The target was a phage gp6-like head-tail connector protein.

Target sequence: MIISVDELMRMPEFSTISVDTLKRKLNGIEDLVRAYTNNNFQNRMKRFSAPSSDSVLYGWCELLKVGDTVQISESINDGLYVITNIDKVNKTTTLDADLIDDGHNLVTKIEYPDAIVEGVVNLMVWEVQNRQKVGIQSETLSRHSVTYFAQDANNQVMGYPVSLLGFLKPYIKARF

Starting binder: MSYVEYLKKQISKYERVLARYKEKIDGLEQFYAESGGGAKPLLKHIESQIAKYEALKKTYEELKEALAQQ

Modelled complex:
């Protein structure tokens, strides 16, 4: 999560929007940012390996804290998560989802620069102010209607004005 | 635990993973419907993971069925 729903809901622009709607939009924007930049935003100096059982990780790392976003890799549990609890007595880490049993999970901290966080807030503000006013129309998304990160006739990428996506440029990873 | 019960446990794990990925696709499709666009690279990766786990699930189902016929 680039920014928490709780932080957004403290802003007047978001105070009337449901938690579920904000979560869905933030999750979609997070996926957009990572795919558009080709950047996972990993800090590989802050990671650990652990098995998962009983929905939790049986391990912990001193460099990780409650509220941190992590990526699990090398596992059936591949994905992004937020740490909700660390129990140093029982040596467990609890995430915002129930984990499937796996003998090995590689857990790496995700760190979003402040410029990414600020840019995402600006995208969210634009979305609330512009898409609600226009009455967001669903484009029919069949399995054949998915498009690339192409700029459309309105100078938009995934429904955002390209001018609002400039904050991503410094973080784009080359594919050499 | 019998080998059949082991196979059932693996099938159940793959069903849970598939449900999670299908839920993520549904969330992304709703997000893109609201935004008027798509992110084919994101959906392509998720579709690849679904295909992987569907193939694994099918393999374990076929093994389980073969043992039931002995």
């Amino acid at each position: 999560m680039i920014i928490s729903v709780d932080e957004l809901m403290r802003m007047p622009e978001f105070s009337t929007i449901s938690v579920d709607t904000l979560k869905r939009k933030l999750n979609g924007i997070e996926d957009l940012v990572r795919a558009y930049t080709n950047n996972n935003f990993q800090n590989r100096m802050k990671r650990f390996s652990a098995p998962s059982s009983d929905s939790v990780l049986y391990g912990w790392c001193e460099l990780l804290k409650v509220g941190d976003t992590v990526q699990i890799s090398e596992s059936i549990n591949d994905g992004l998560y937020v740490i909700t609890n660390i129990d140093k007595v029982n040596k467990t880490t609890t995430l915002d989802a129930d984990l499937i049993d796996d003998g090995h999970n590689l857990v790496t901290k995700i760190e979003y620069p402040d410029a990414i966080v600020e840019g995402v807030v600006n995208l969210m503000v634009w979305e609330v102010q512009n898409r609600q006013k226009v009455g967001i129309q669903s484009e029919t998304l069949s399995r054949h209607s998915v498009t690339y990160f192409a700029q459309d006739a309105n100078n938009q990428v995934m429904g955002y004005p390209v001018s609002l996506l400039g904050f991503l440029k410094p973080y784009i990873k080359a594919r050499f | 635990m019998s080998y059949v019960e082991y196979l059932k446990k693996q099938i159940s794990k793959y069903e849970r993973v598939l449900a999670r990925y299908k839920e993520k696709i549904d969330g992304l499709e709703q997000f893109y419907a609201e935004s008027g666009g798509g992110a084919k690279p994101l959906l392509k990766h998720i579709e690849s993971q679904i295909a992987k786990y569907e193939a694994l699930k099918k393999t374990y189902e076929e093994l389980k069925e073969a043992l039931a016929q002995q």

Every structure and binding outcome described here was computed, not measured.

The first variant carried Q30→Y in helix 1 of the binder, where glutamine had rested against target R24. Predicted binding was worse than that of the starting design, which remained the running best. The tyrosine only grazed target T21, R24 and S138, the binder shifted, and binder E34 lost its salt bridge to R24. The ring probably fitted this polar spot poorly.

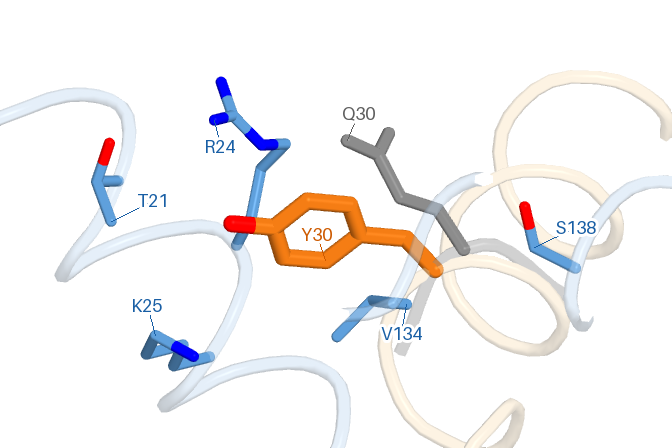
Q30→Y near target T21, R24 and S138, with the old side chain gray, the new one orange and target residues blue. Here and below, any dashes link polar atoms that lie close in one sampled model; the text goes by what most predictions agree on, which may be fewer bonds.

E34→Y replaced a helix 1 glutamate that formed salt bridges with target R24 and K25, although it also lay near the like-charged target E127. The replacement was predicted to harm binding. No reliable placement of the binder emerged, but the attraction to the basic residues had plausibly outweighed any repulsion from E127.

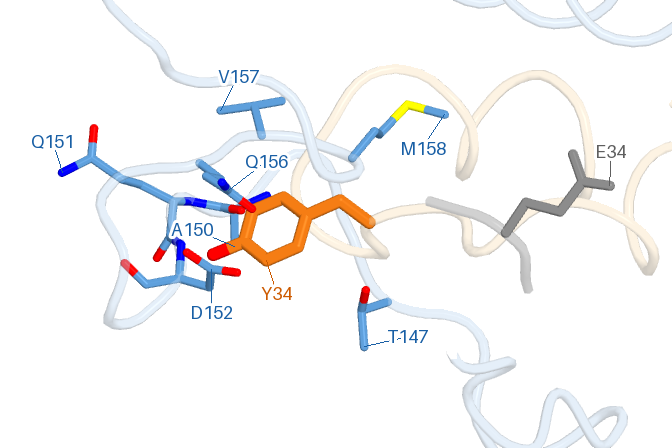
E34→Y overlaid on the earlier pose, with target T147, D152 and M158.

V17→I/K40→R/P41→L altered both helices. V17 in helix 1 had touched target I76, while K40 and P41 in helix 2 had touched target Y148 and F149, respectively. This variant showed much poorer predicted binding. Its position on the target was uncertain, and no single replacement could be blamed.

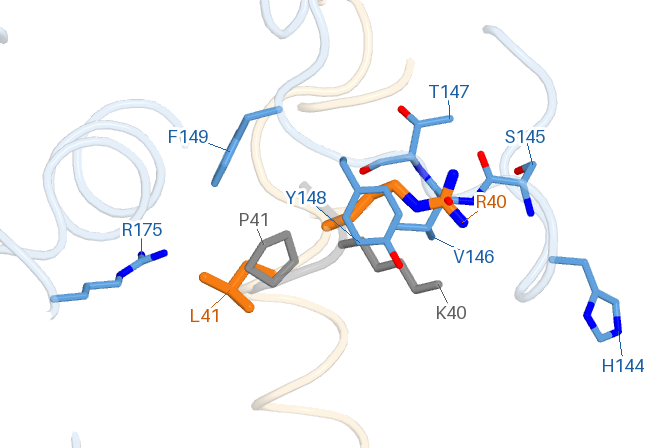
K40→R/P41→L overlaid on the earlier pose, with target Y148 and F149.

V17→M/P41→M/K52→R again changed the binder residues facing target I76 and F149, along with a helix 2 lysine that had no stable partner. Predicted binding was far better than that of the running best, and the variant took its place. In a shifted pose, M17 lay against target L99 and I100, M41 reached target A35 and Y36, and R52 formed a salt bridge with target D78. Binder K13 also paired with target D101. Both nonpolar packing and charge pairing may have helped, though this comparison could not separate them.

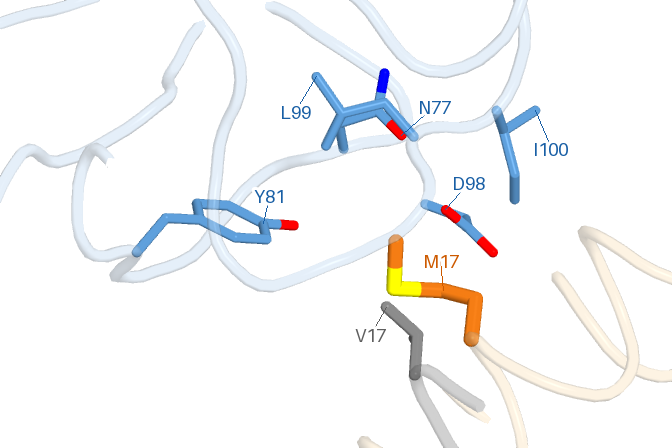
V17→M near target L99 and I100, with the old binder overlaid on the new pose.

On that background came R16→H/A33→D/L56→W. In helix 1, R16 had formed a salt bridge with target D98 and A33 had brushed target V146; in helix 2, L56 had leaned on target I76. The combination was predicted to be very harmful, and it gave no dependable pose. Histidine, being mostly neutral, may have forfeited the salt bridge, or tryptophan may have crowded I76.

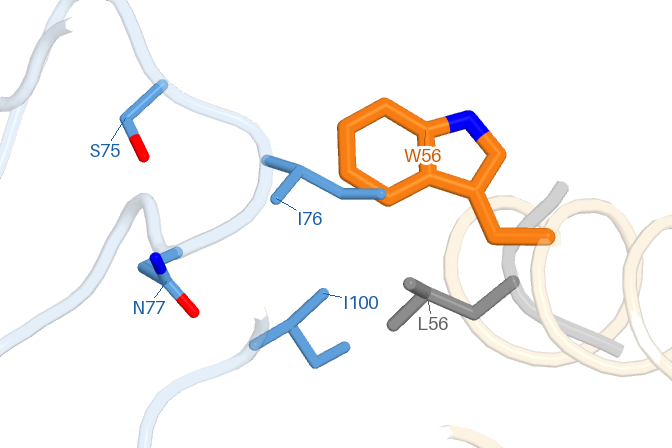
L56→W overlaid on the earlier pose, with target S75, I76 and N77.

M17→V restored the original helix 1 residue where methionine had contacted target L99 and I100. The variant showed better predicted binding and became the running best, retaining M41 and R52. Valine sat against target D98 and I100, while binder K13 gained contact with target D98 and L99, including a hydrogen bond to the L99 backbone. Binder R20 and Y21 lost polar links to target D96 and D78, respectively. The shorter side chain perhaps let the helix settle more favorably around K13.

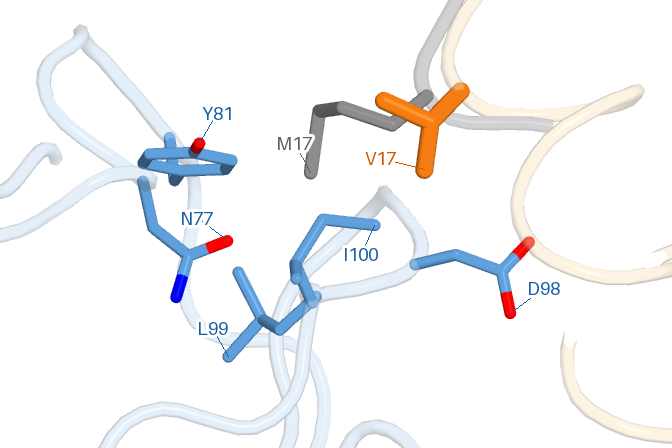
M17→V beside target D98, L99 and I100.

M41→P likewise restored a starting residue, removing the helix 2 methionine that now nestled among target L32, A35, Y36 and M158. Predicted binding was far worse than that of the running best. Proline made no lasting contact, the binder moved, and binder K13 lost its hold on target D98 and L99. This single replacement isolated the value of M41, whose long, flexible side chain apparently filled a nonpolar patch beyond proline's reach.

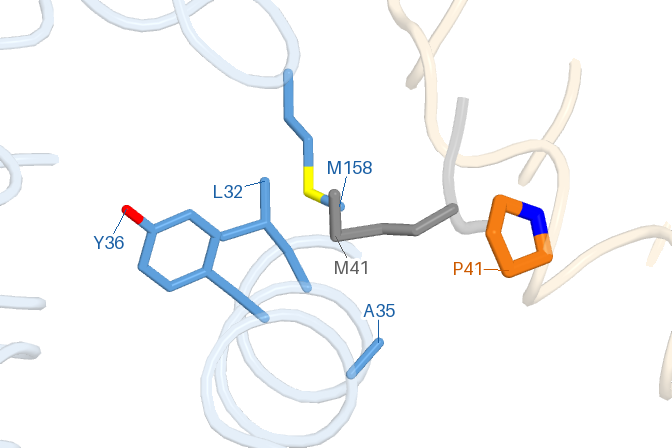
M41→P beside target L32, A35, Y36 and M158.

K40→E/M41→A/R52→K lay wholly in helix 2. K40 had no regular partner, M41 occupied the nonpolar patch, and R52 paired with target D78. For predicted binding, the set was severely harmful, and the binder could not be placed with confidence. Shortening M41 was a likely contributor, given the proline result, but the charge reversal at position 40 could also have mattered.

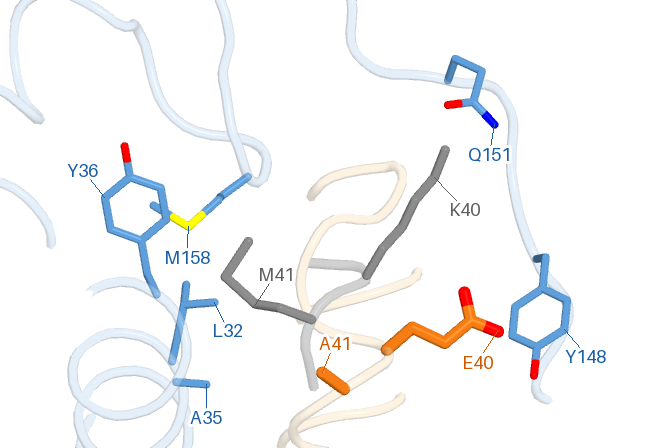
K40→E/M41→A overlaid on the earlier pose, with target L32, Y36, Y148 and M158.

K9→H/R20→H/I25→Y changed helix 1. K9 had formed a salt bridge with target D54, and R20 had hydrogen-bonded to the backbone of target L80 while lying against target Y81 and A97. I25 had no persistent target contact. The variant showed far poorer predicted binding and no trustworthy pose. Lost polar interactions or the added bulk at position 25 might have been responsible.

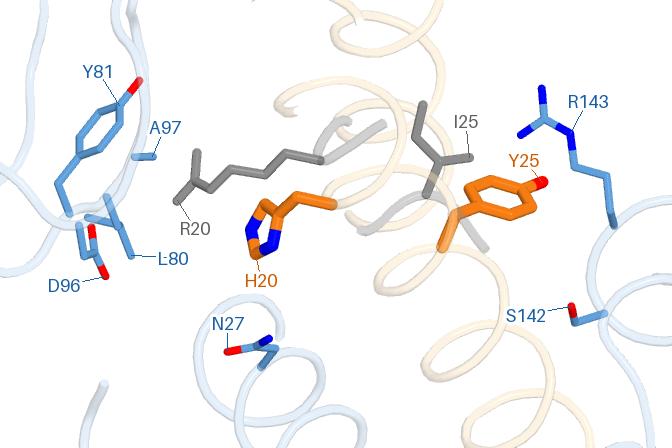
R20→H/I25→Y overlaid on the earlier pose, with target L80, Y81, A97 and R143.

R20→S changed only that arginine, the partner of target L80, Y81 and A97. Modelled binding was worse than that of the running best. Serine found no stable partner, the pose shifted, and binder M41 came away from target A35 and Y36. The arginine's reach therefore seemed to help position distant parts of the interface.

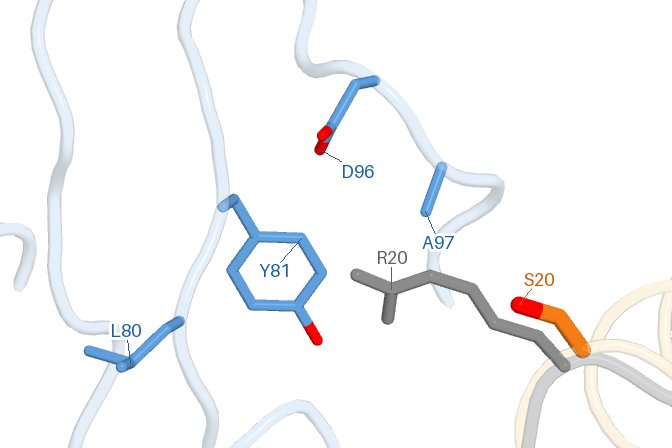
R20→S beside target L80, Y81 and A97.

F31→M replaced a helix 1 ring that covered target G28, I29, L32 and Y160. The replacement was inconsequential for predicted binding and was not kept. Methionine preserved the contacts with G28, I29 and L32 but missed Y160. Glycine leaves room on a helix surface, and either large nonpolar side chain could apparently fill the space over G28.

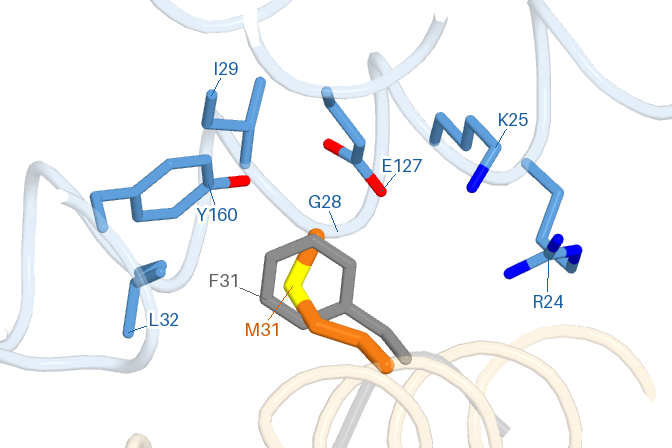
F31→M beside target G28, I29, L32 and Y160.

K13→A/L42→F/L56→K removed the helix 1 lysine that contacted target D98 and L99 and paired with target D101. In helix 2, L42 had touched target D31 and L32, and L56 had touched target I76. The variant showed much poorer computed binding. In the altered pose, A13 had no firm contact, F42 met target L32, A35, Y148 and F149, and K56 still reached I76. Loss of the lysine's interactions or displacement by the larger ring could have explained the decline.

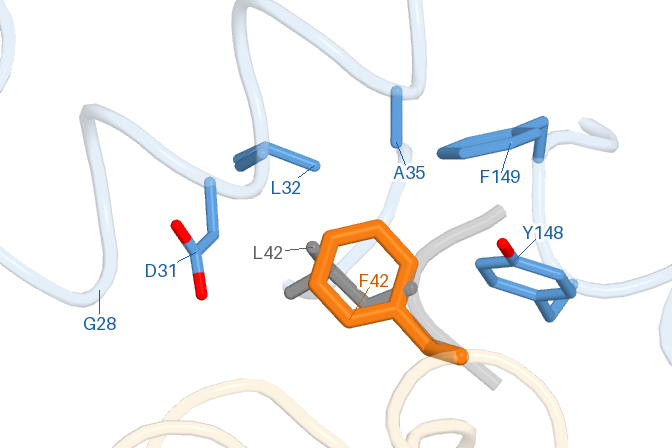
L42→F among target D31, L32, A35, Y148 and F149.

E29→S/H45→Y/R52→I affected E29 in helix 1, which lay against target V146, and H45 and R52 in helix 2. H45 had hydrogen-bonded to target D31, and R52 had paired with target D78. Predicted binding fell far below that of the running best, with no reliable pose. Depriving both target aspartates of these partners was a possible cause.

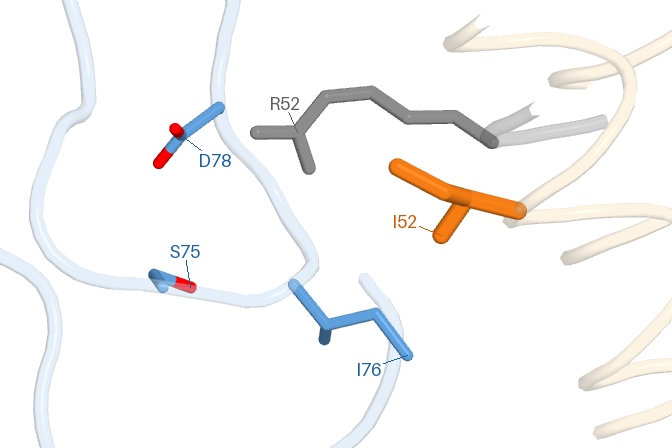
R52→I overlaid on the earlier pose, with target S75, I76 and D78.

K13→E/R16→K/R52→K changed the binder's salt-bridge partners for target D101, D98 and D78, respectively. The net predicted effect was negligible, and the running best stood. The pose shifted, with E13 near the like-charged target D54 and D101 but hydrogen-bonded to the D101 backbone. K16 touched D98, and K52 bonded to the D78 backbone. Binder K9 gained a salt bridge to D101, and binder F31 and Y32 reached target M158, which may have offset the charge reversal.

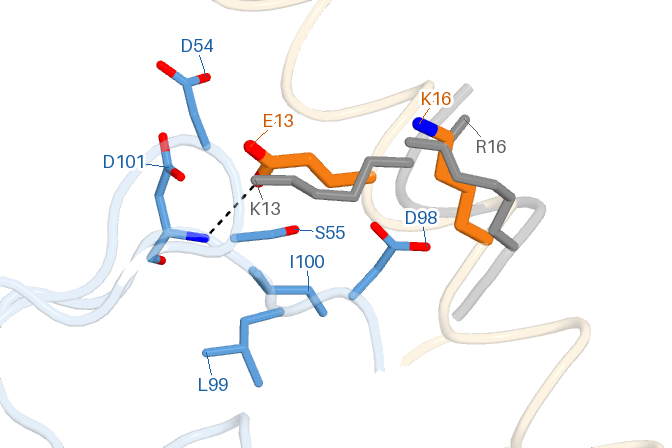
K13→E/R16→K near target D54, D98 and D101.

I25→V trimmed a helix 1 residue that had no consistent contact with the target. The variant showed far poorer predicted binding. Valine also stayed clear of the target, yet the binder moved, and its K13 traded target D98 and L99 for I76 and I100. Contacts at position 25 did not explain the result; an effect on the binder's own packing was conceivable.

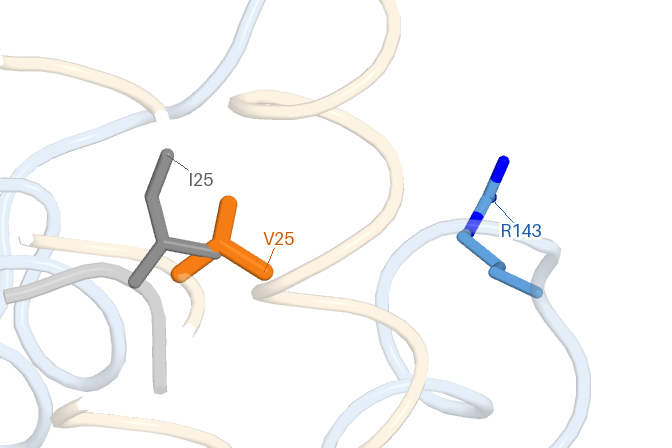
I25→V with target R143.

K9→R exchanged the helix 1 lysine paired with target D54 for another basic residue. Predicted binding was on par with that of the running best, so lysine stayed. Arginine formed the same salt bridge, suggesting that either positive side chain served there.

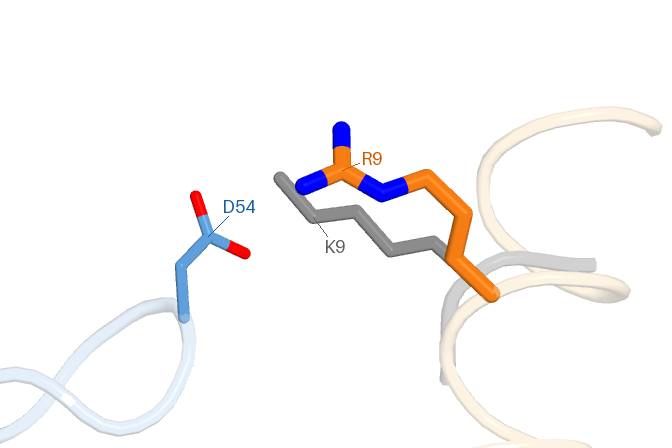
K9→R beside target D54.

R16→K/G27→Y/M41→I involved the helix 1 arginine paired with target D98, a helix 1 glycine that skimmed target R24, and the helix 2 methionine in the nonpolar patch. Together the replacements were predicted to be very harmful. The binder shifted, with K16 against target I100, Y27 against target R24 and N27, and I41 against target F149. Shorter, branched isoleucine may have been unable to stand in for methionine, although the new tyrosine could also have displaced the binder.

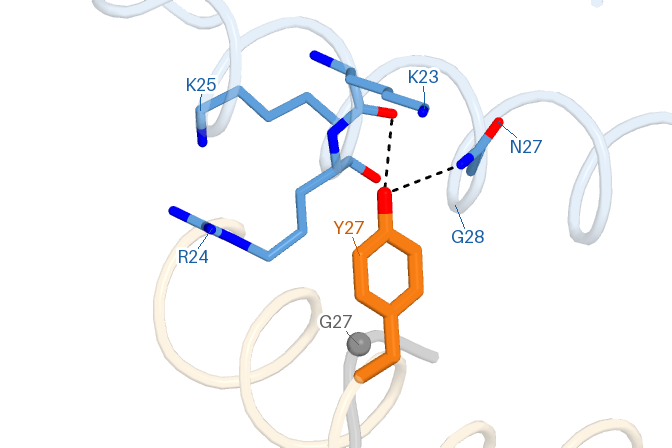
G27→Y near target R24 and N27.

R16→K/E29→L/R52→K changed the helix 1 residues facing target D98 and V146 and the helix 2 residue facing target D78. The variant showed essentially unchanged predicted binding and was not adopted. K16 stayed against D98, L29 only brushed V146, and K52 hydrogen-bonded to the backbone of target I76. Keeping positive charge near the aspartates probably made the lysines tolerable.

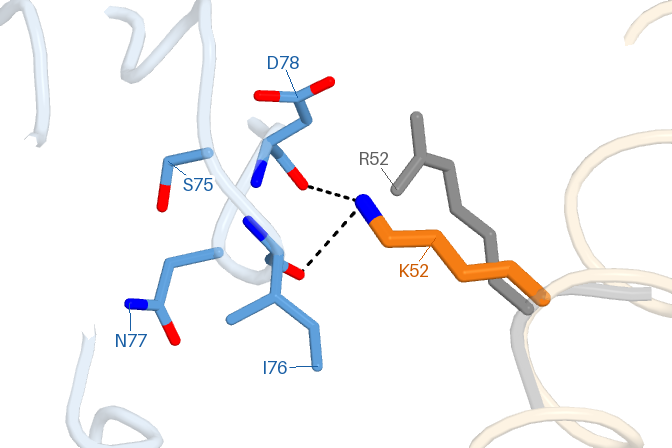
R52→K beside target I76 and D78.

The best design overall was the one obtained after M17→V. It differed from the start only by P41→M/K52→R, had a confidently modelled interface, and was predicted to bind far better.

Final binder: MSYVEYLKKQISKYERVLARYKEKIDGLEQFYAESGGGAKMLLKHIESQIARYEALKKTYEELKEALAQQ

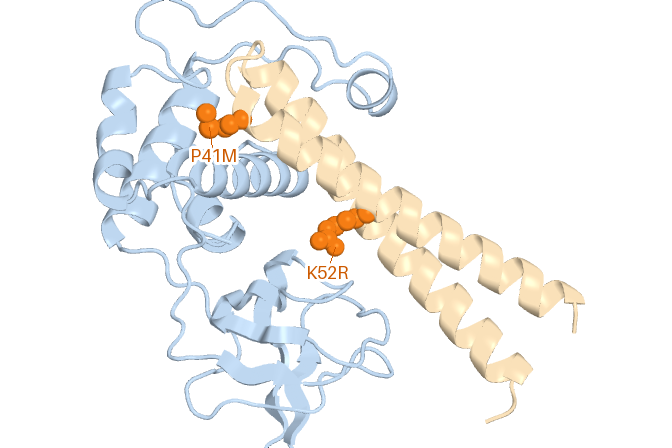
The whole final complex, with the target pale blue, the binder pale orange and the side chains from P41→M/K52→R as orange spheres.

The predictions favored a binder that covered the nonpolar face of the target helix running through G28, L32, A35 and Y36. Methionine at binder position 41 had the clearest support: proline alone was far worse, and leucine, isoleucine and alanine appeared only in combinations that fared badly. Binder position 31 accepted either phenylalanine or methionine.

Around this patch, the predictions favored polar side chains matched to the target. Single replacements supported binder R20 reaching target L80 and Y81, binder Q30 beside target R24, and binder E34 facing target R24 and K25. Basic residues at binder positions 9, 13, 16 and 52 met target D54, D101, D98 and D78, respectively. Lysine and arginine appeared interchangeable at 9 and, within combinations, at 16 and 52, while position 13 tolerated even glutamate in one combination. Binder L42 and H45 against target D31, and binder L56 against target I76, also belonged to the interface but were never changed alone.

The predictions argued against tyrosine at binder positions 30 and 34, against shortening R20 or M41, and against trimming I25, which mattered even without a stable contact with the target.